The target is the regulatory protein zeste from ants (Formicidae).

Target sequence: MTENGRKKTTLEQRQIMIQFMEEHPDLAQNRIQGLEARKKAAHLWEQLAIELNSCGHGATKSTEKWMKSWRDWRLDVKSKASKLRNYQKGTGGGGPPASLQETEKRLLNLMGVESVIGHLSIIDPAE

Starting minibinder sequence: QLSETEMRLIIFQLKLLYGMTEEQAIEYFRENGDLSDEEYYNAFMETLRKIFDDDDDDDDDDDDQ

Backbone model:
């Protein structure tokens, strides 16, 4: 994880990201319209990056790289959730995928896919 | 007019979060921004081309390592 001498994004940083996005759902869902709202979104991203970079034990990234980190994390979690759903239906390939972590469940809820999480996380094994 | 930082981050929003091509981002600014000033237009085009020329393959999370 940190063996190559560079710090990785920590759980604390992921929690900060999710908390921030829960406070600004339009930013999280890409529902920003108009140039003035885009200026505000740019300032929100700068604010988030400053907070994330203040974590002395985690990754340090430019604002742009934090934006990319968020986009990539959304894609990764959506893919993981899809694989879990396919495994539970018996139609997925490969072995059992990893379970969703709590931050990942919060991210999916923010994106409007919580019904999938509910099936994956609570459930009796007979599903 | 947007500051350099605002301009850059808005272009990144359009590219990374909205998936716009270079041409789509230019059209967005033509429709929503004021590009009539020559110096501002040139700064915008330079910034936009730099961002779109630097593809995602050199900025992904694996580069943190």
């Amino acid at each position: 994880m940190t063996e190559n001498g560079r710090k990785k994004t920590t759980l604390e940083q992921r929690q900060i990201m999710i908390q921030f996005m829960e406070e600004h759902p339009d930013l999280a869902q890409n529902r920003i319209q108009g140039l003035e709202a885009r200026k505000k979104a740019a300032h929100l991203w700068e604010q988030l990056a400053i907070e994330l970079n203040s974590c002395g034990h985690g990754a340090t990234k430019s604002t742009e790289k934090w934006m990319k980190s968020w986009r990539d994390w959304r894609l990764d979690v959506k893919s993981k959730a899809s694989k879990l759903r396919n495994y539970q239906k018996g139609t997925g390939g490969g072995g059992p995928p990893a379970s969703l972590q709590e931050t990942e469940k919060r991210l999916l809820n923010l994106m409007g896919v919580e019904s999938v999480i509910g099936h994956l996380s609570i459930i009796d094994p007979a599903e | 007019q947007l500051s350099e930082t605002e301009m850059r981050l808005i272009i990144f929003q359009l590219k990374l979060l909205y998936g716009m091509t270079e041409e789509q981002a230019i059209e967005y600014f033509r429709e929503n921004g004021d590009l009539s000033d020559e110096e501002y237009y040139n700064a915008f085009m330079e910034t936009l081309r730099k961002i779109f020329d630097d593809d995602d393959d050199d900025d992904d999370d694996d580069d943190d390592q």

Every structure and outcome described here is a computed view of the interface, and none has been measured in the lab.

## Design 1: F12Y+G33A

F12Y+G33A is predicted to improve binding over the starting design. Binder F12, in the first helix, rests against E64 and M67 of the target. Tyrosine keeps the ring and adds a hydroxyl, and in this model it stays on E64 but leaves M67. Its neighbours adjust too: binder L9 trades target E64 for M67, while binder L16 picks up E64. Binder position 33, in a loop, only grazes target L35 as either glycine or alanine.

A ring with a polar tip may be more comfortable beside a glutamate, and alanine may make the loop less floppy, but the changes arrive together and we cannot credit either one. Both carry forward into the baseline, the best design so far.

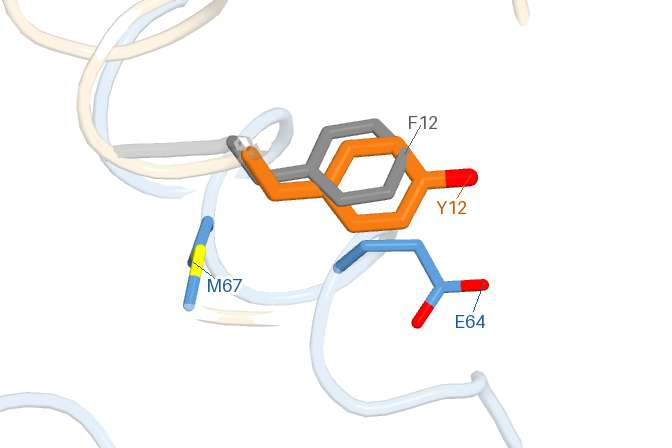
F12Y beside target E64 and M67, with the old side chain in gray, the new one in orange and the target's residues in blue. Throughout, dashed lines are the polar contacts of just the one model drawn; only those that persist from model to model count as bonds in the text.

## Design 2: Y18P

In the loop after the binder's first helix, Y18P strengthens predicted binding to the target. The tyrosine looks useful: it hydrogen bonds to the backbone of target N30 and I32 and to R38, and it lies against N30 and R38. Proline gives all of that up and has no lasting contact with the target. Along the helix, binder R8 and L9 settle against target E64, and binder Y12 regains M67. In exchange, binder L9, I10 and L16 come away from target M67, L35 and E64, respectively.

The local contacts do not explain the gain. Proline restricts the backbone, so perhaps it shapes the loop in a way that lets the helix sit better. Y18P joins the baseline.

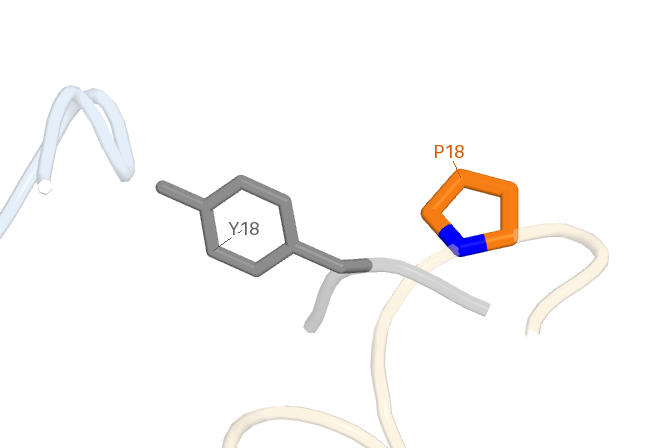
Y18P, with the old binder laid onto the new pose and no target residue near enough to draw.

## Design 3: I10L

The bottom line on I10L is poorer predicted binding. Binder I10, in the first helix, lies against target R38 and K39. Leucine keeps both and also reaches target L35, while binder L2 loses its own contact with that residue.

The two side chains are the same size and differ in where they branch. I suspect that isoleucine, branching close to the backbone, fits this spot better and leaves room for binder L2 on the target surface. The baseline keeps I10.

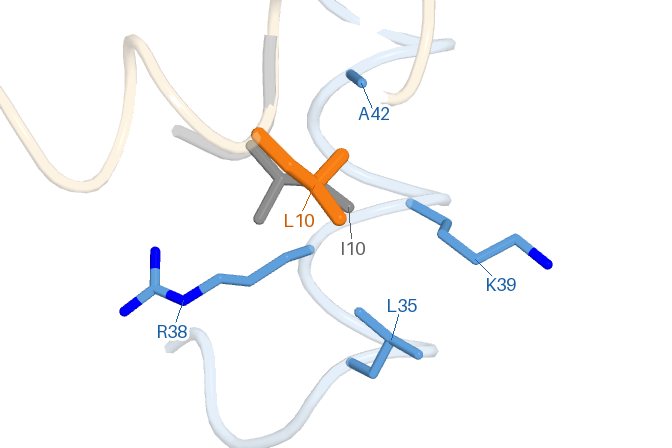
I10L among target L35, R38, K39 and A42.

## Design 4: Q13R

The Q13R variant is predicted to be a far weaker binder than the baseline. From the first helix, binder Q13 hydrogen bonds to both the backbone and the side chain of target R38, and it nestles against R38 and M67. With arginine here, the binder cannot be placed reliably on the target, so there are no new contacts to read.

A glutamine amide can both donate and accept hydrogen bonds. Arginine's side chain is a donor, is longer, and would bring a positive charge up against target R38, any of which could account for the loss. Q13 stays.

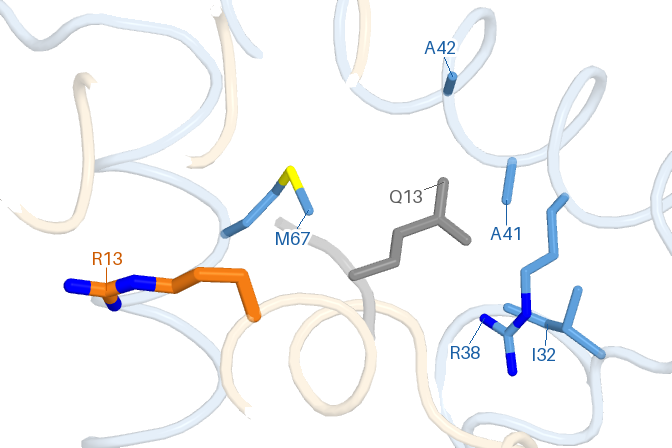
Q13R, with the variant laid onto the earlier design's pose near target I32, R38, A41, A42 and M67.

## Design 5: P18D+Y41R

The binder is changed by P18D+Y41R, with no net effect on predicted binding. Where the loop proline has no regular partner, aspartate hydrogen bonds to target N30 and forms a salt bridge with target R38. Binder position 41, in the third helix, stays out of the interface either way. Elsewhere, binder L17 meets target W45 and binder Y28 hydrogen bonds to R38, but binder R8 and L9 lose their packing against target E64, as does binder L16 against M67.

Gains around the loop may be offset by losses along the helix, much as if the trade made by Y18P were partly reversed. Neither change is kept.

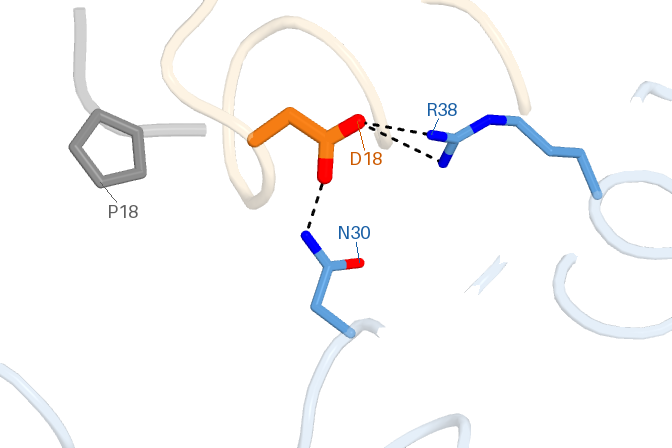
P18D beside target N30 and R38, with the old binder laid onto the new pose.

## Design 6: L14D

L14D sharply weakens predicted binding. Binder L14 sits late in the first helix and leans on target R38. The aspartate variant yields no trustworthy arrangement of the complex.

An acid near an arginine might suggest a salt bridge, but arginine also offers a hydrocarbon stem and a flat face for a leucine to cover. Aspartate is short, costly to bury and less at home in a helix, so it probably sacrifices that packing and may unsettle the helix too. The baseline retains L14.

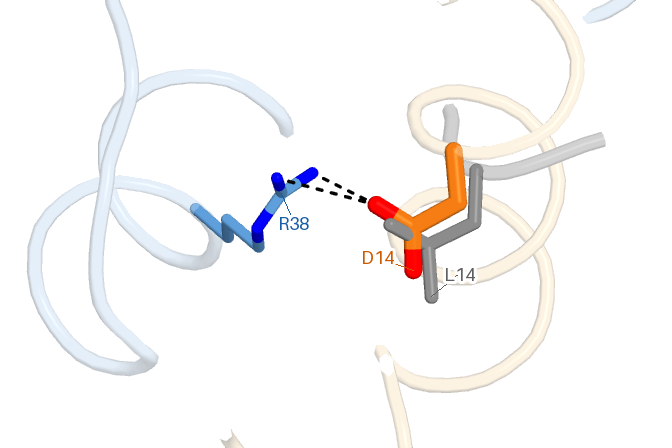
L14D next to target R38.

## Design 7: D64A

Near the end of the binder's acidic tail, D64A leaves predicted binding about as it is. Binder D64 forms a salt bridge with target K8, and alanine loses it without finding another partner.

An exposed ion pair on a flexible tail is often worth little, because water competes for both charges and holding the tail still costs entropy. That is a plausible reading here. The change is not carried forward.

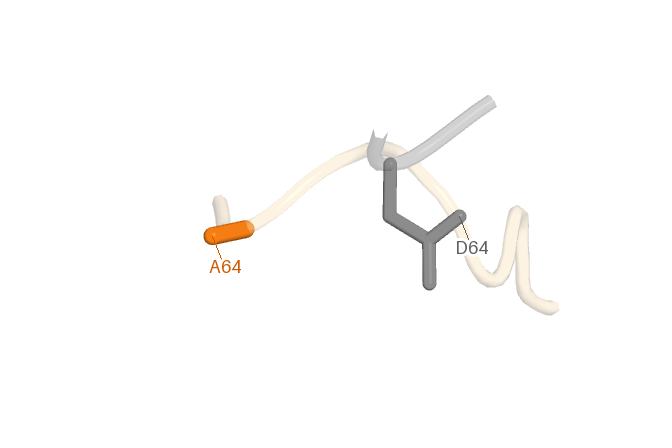
D64A, with the old binder laid onto the new pose and no target residue within drawing range.

## Design 8: D57Y

For D57Y, the upshot is that modelled binding is essentially unaffected. Binder D57, also in the tail, just brushes target K68, and the tyrosine makes no persistent contact at all.

A large aromatic side chain generally helps when it has a surface to lie on, and this one apparently finds none. The lost charge seems to matter equally little, and the baseline is unchanged.

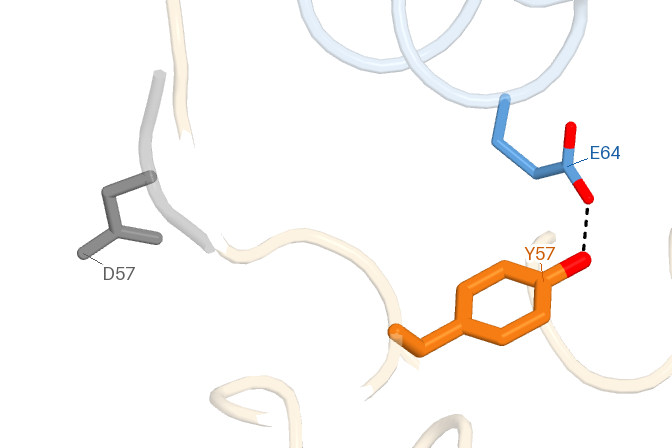
D57Y with target E64 drawn and the old binder laid onto the new pose.

## Design 9: D58L

The D58L variant is much the same as the baseline in predicted binding. In the binder's tail, D58 has only glancing contact with target K65 and K68, and leucine does not engage the target in any consistent way.

The binder's pose does shift, but with no clear benefit or penalty. With so many aspartates in a row, the tail can probably spare one and still present much the same charge to the target's lysines. D58L is set aside.

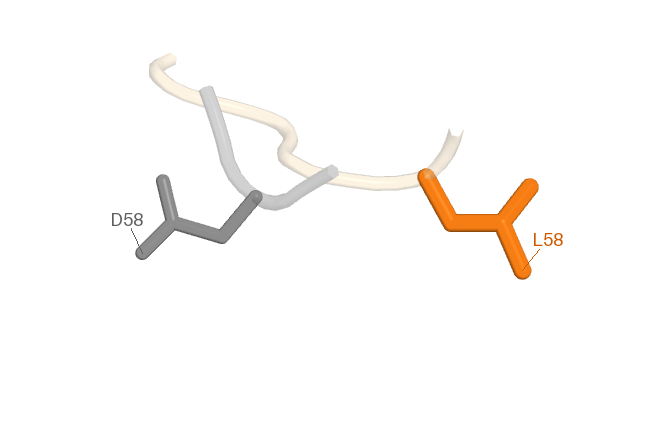
D58L, with the old binder laid onto the new pose and no target residue close enough to show.

## Design 10: L2I+D59E

The binder takes on L2I+D59E, and predicted binding is impaired. Binder L2, just ahead of the first helix, rests on target L35 and K39, and isoleucine touches the same pair. In the tail, binder D59 has no stable partner, while the longer glutamate just reaches target K65.

These contacts offer no clear explanation. Given how tolerant the tail has been, I would suspect a poorer fit of isoleucine at position 2, but the pair of changes cannot establish that. Both are dropped.

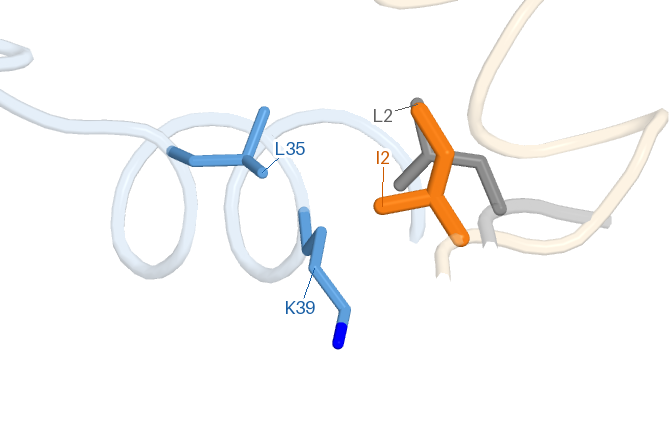
L2I against target L35 and K39.

## Design 11: T5S

T5S has no appreciable effect on predicted binding. Binder T5, near the start of the first helix, skims target E46, and serine does the same.

The change keeps the hydroxyl and removes a methyl group, which suggests that the methyl buries little at this edge of the interface. The baseline keeps threonine.

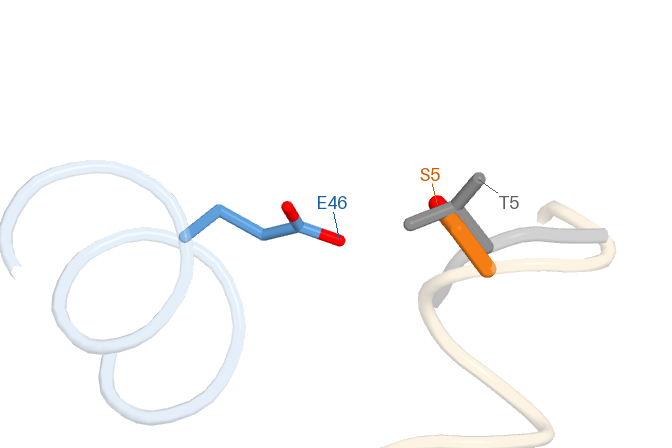
T5S near target E46.

## Design 12: T5N

At the same spot in the binder's first helix, T5N leaves computed binding where it is. Asparagine turns the marginal contact with target E46 into a hydrogen bond. Binder I10 also gains target L35, while binder R8 no longer lies against target E64.

A hydrogen bond at an exposed rim largely replaces bonds to water, so its net value may be small, and the shifts in packing may cancel each other. T5N is not adopted.

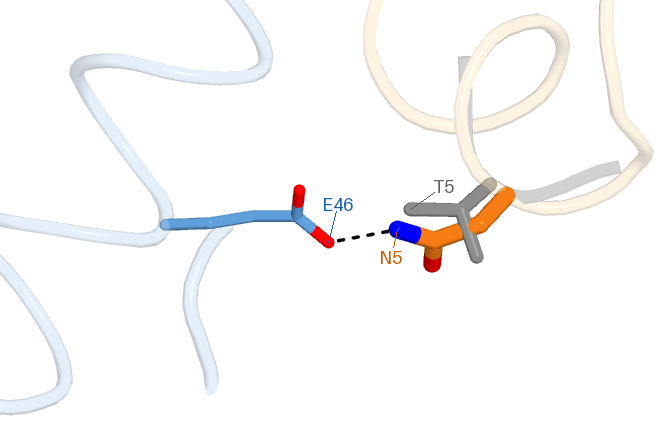
T5N near target E46.

## Design 13: T5I+L14R

The verdict on T5I+L14R is much poorer predicted binding. Both changes fall in the binder's first helix, where T5 lightly touches target E46 and L14 covers target R38. The variant has no dependable placement on the target.

Position 14 is the likelier culprit, since it has already proved sensitive and arginine there would face another arginine. Position 5 has accepted two substitutions, but both were polar, so this design alone cannot clear the isoleucine. Neither change goes forward.

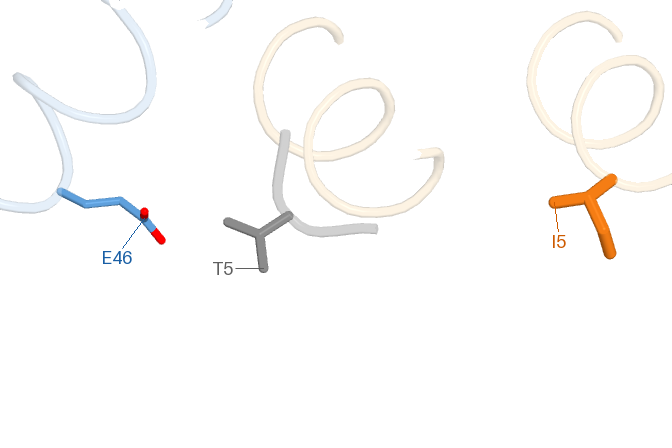
T5I beside target E46, with the variant laid onto the earlier design's pose.

## Design 14: L9W

The L9W variant is expected to bind far more weakly than the baseline. Binder L9 points from the first helix into a patch formed by two target helices, with A42 and E46 on one and T63 and E64 on the other. Tryptophan still contacts A42, E46 and T63, adds M67, and hydrogen bonds to E64. Binder Q13 and L17 also gain target A41 and W45, respectively, but binder R8 loses its packing on target E64 and binder Y12 leaves M67.

The contacts alone would not suggest so large a loss. My inference is that the indole is too bulky for this site and fits only by disturbing how its neighbours sit. L9 stays.

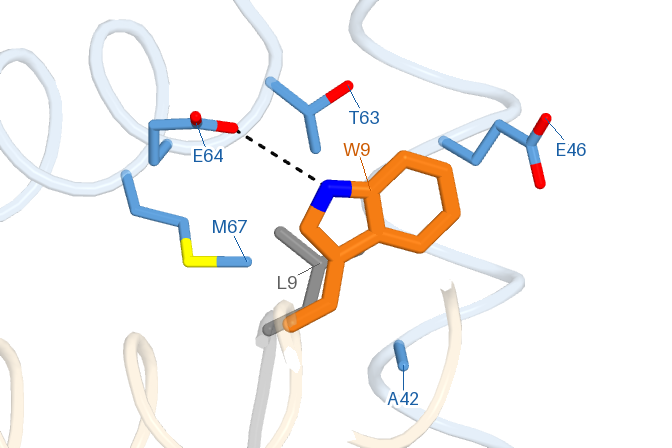
L9W among target A42, E46, T63, E64 and M67.

## Design 15: L14R

The binder is changed by L14R alone, and a large drop in predicted binding follows. Once the first-helix leucine that covers target R38 becomes arginine, the model again finds no convincing complex. This change is therefore enough to produce the kind of loss seen with T5I+L14R, although the effect of T5I by itself remains unknown.

Charge repulsion cannot be the whole story, because aspartate also fares very badly here. The reading that fits both is that the position needs nonpolar packing and tolerates neither charge. The baseline keeps its leucine.

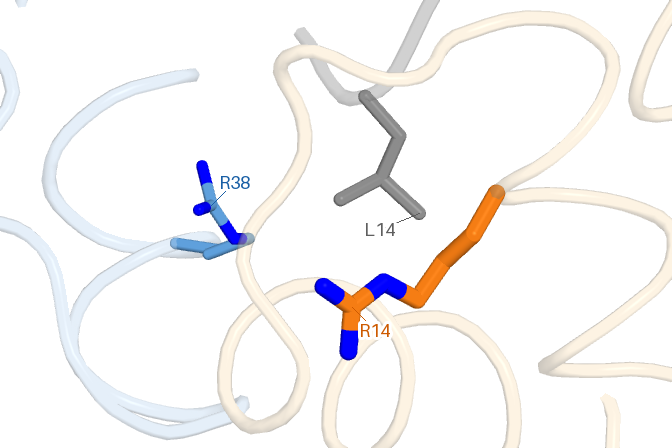
L14R beside target R38, with the variant laid onto the earlier design's pose.

## Design 16: E46K+F52Y

E46K+F52Y makes no real difference to predicted binding. Binder E46 and F52 both belong to the third helix, and neither position holds a contact with the target before or after.

A charge reversal and an added hydroxyl are presumably tolerated together because they lie outside the binding surface. The baseline takes neither.

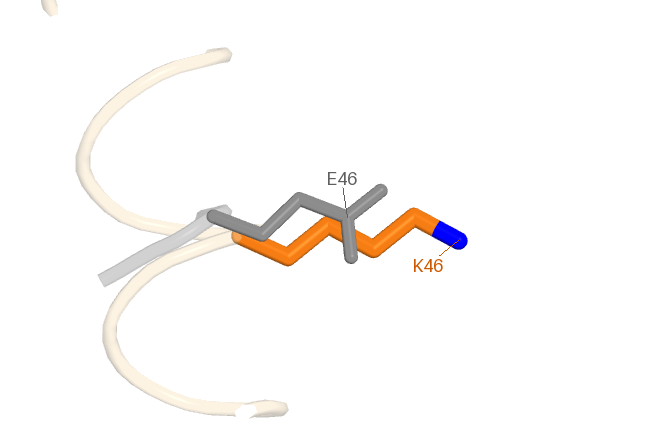
E46K in the binder, with no target residue near enough to draw.

## Design 17: L9N+A33W

With one change in the binder's first helix and one in a loop, L9N+A33W weakens predicted binding. Asparagine at position 9 keeps target A42 and picks up M67, but loses the leucine's contacts with E46, T63 and E64. Tryptophan at position 33 settles onto target L35, which alanine hardly reaches. Target N30 also gains a hydrogen bond involving the backbone of binder Q13 and a contact with binder L17.

A polar amide probably fills the leucine's site poorly, and the added contacts do not appear to compensate. Neither change is tested alone, however, so the tryptophan could share the blame. Both are discarded.

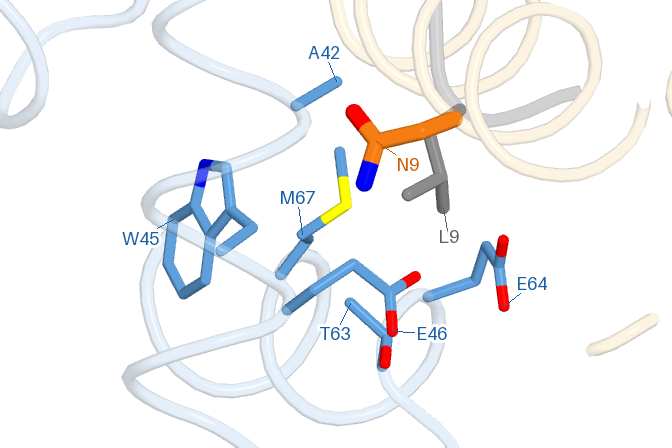
L9N among target A42, W45, E46, T63, E64 and M67.

## What the predictions favor

The best design overall is design 2, which carries F12Y+Y18P+G33A and is predicted to bind far better than the start, with a confidently modelled interface.

Final sequence: QLSETEMRLIIYQLKLLPGMTEEQAIEYFRENADLSDEEYYNAFMETLRKIFDDDDDDDDDDDDQ

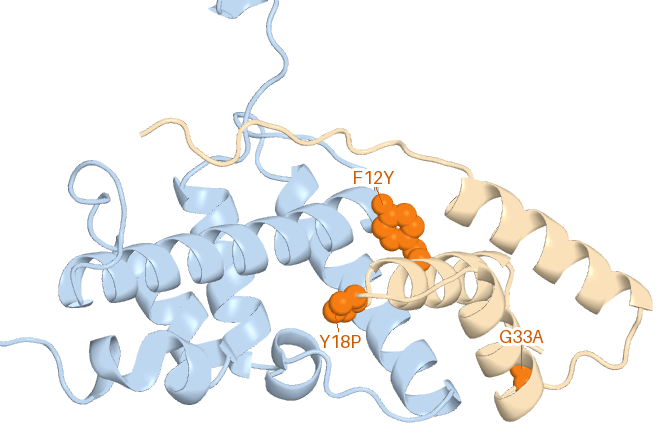
The whole final complex, with the target in pale blue, the binder in pale orange and the side chains that differ from the start as orange spheres.

The predictions favor a binder that lays its first helix across two target helices, one bearing L35, R38, K39 and A42 and the other T63, E64, M67 and K68. Target R38 is the focus, surrounded by binder I10, Q13, L14 and, from the second helix, Y28. The preferred side chains are a hydrogen-bonding glutamine at 13, a nonpolar leucine at 14, and isoleucine over leucine at 10. Position 9 appears to want a medium-sized hydrophobic residue that bridges the two target helices.

Around that core, binder L2 rests on target L35 and K39, binder E6 on K39, and binder L16 on M67 and K68, while binder R8 forms a salt bridge with target E64. Proline is favored over tyrosine at binder position 18, despite making no lasting contact. Binder Y12, lying on target E64 and M67, is favored together with binder A33, though their separate contributions are unknown.

The changes tried at binder position 5, in the third helix and in the acidic tail show no predicted gain. Above all, the predictions argue against a charge of either sign at binder position 14, arginine at 13, and a side chain as bulky as tryptophan at 9.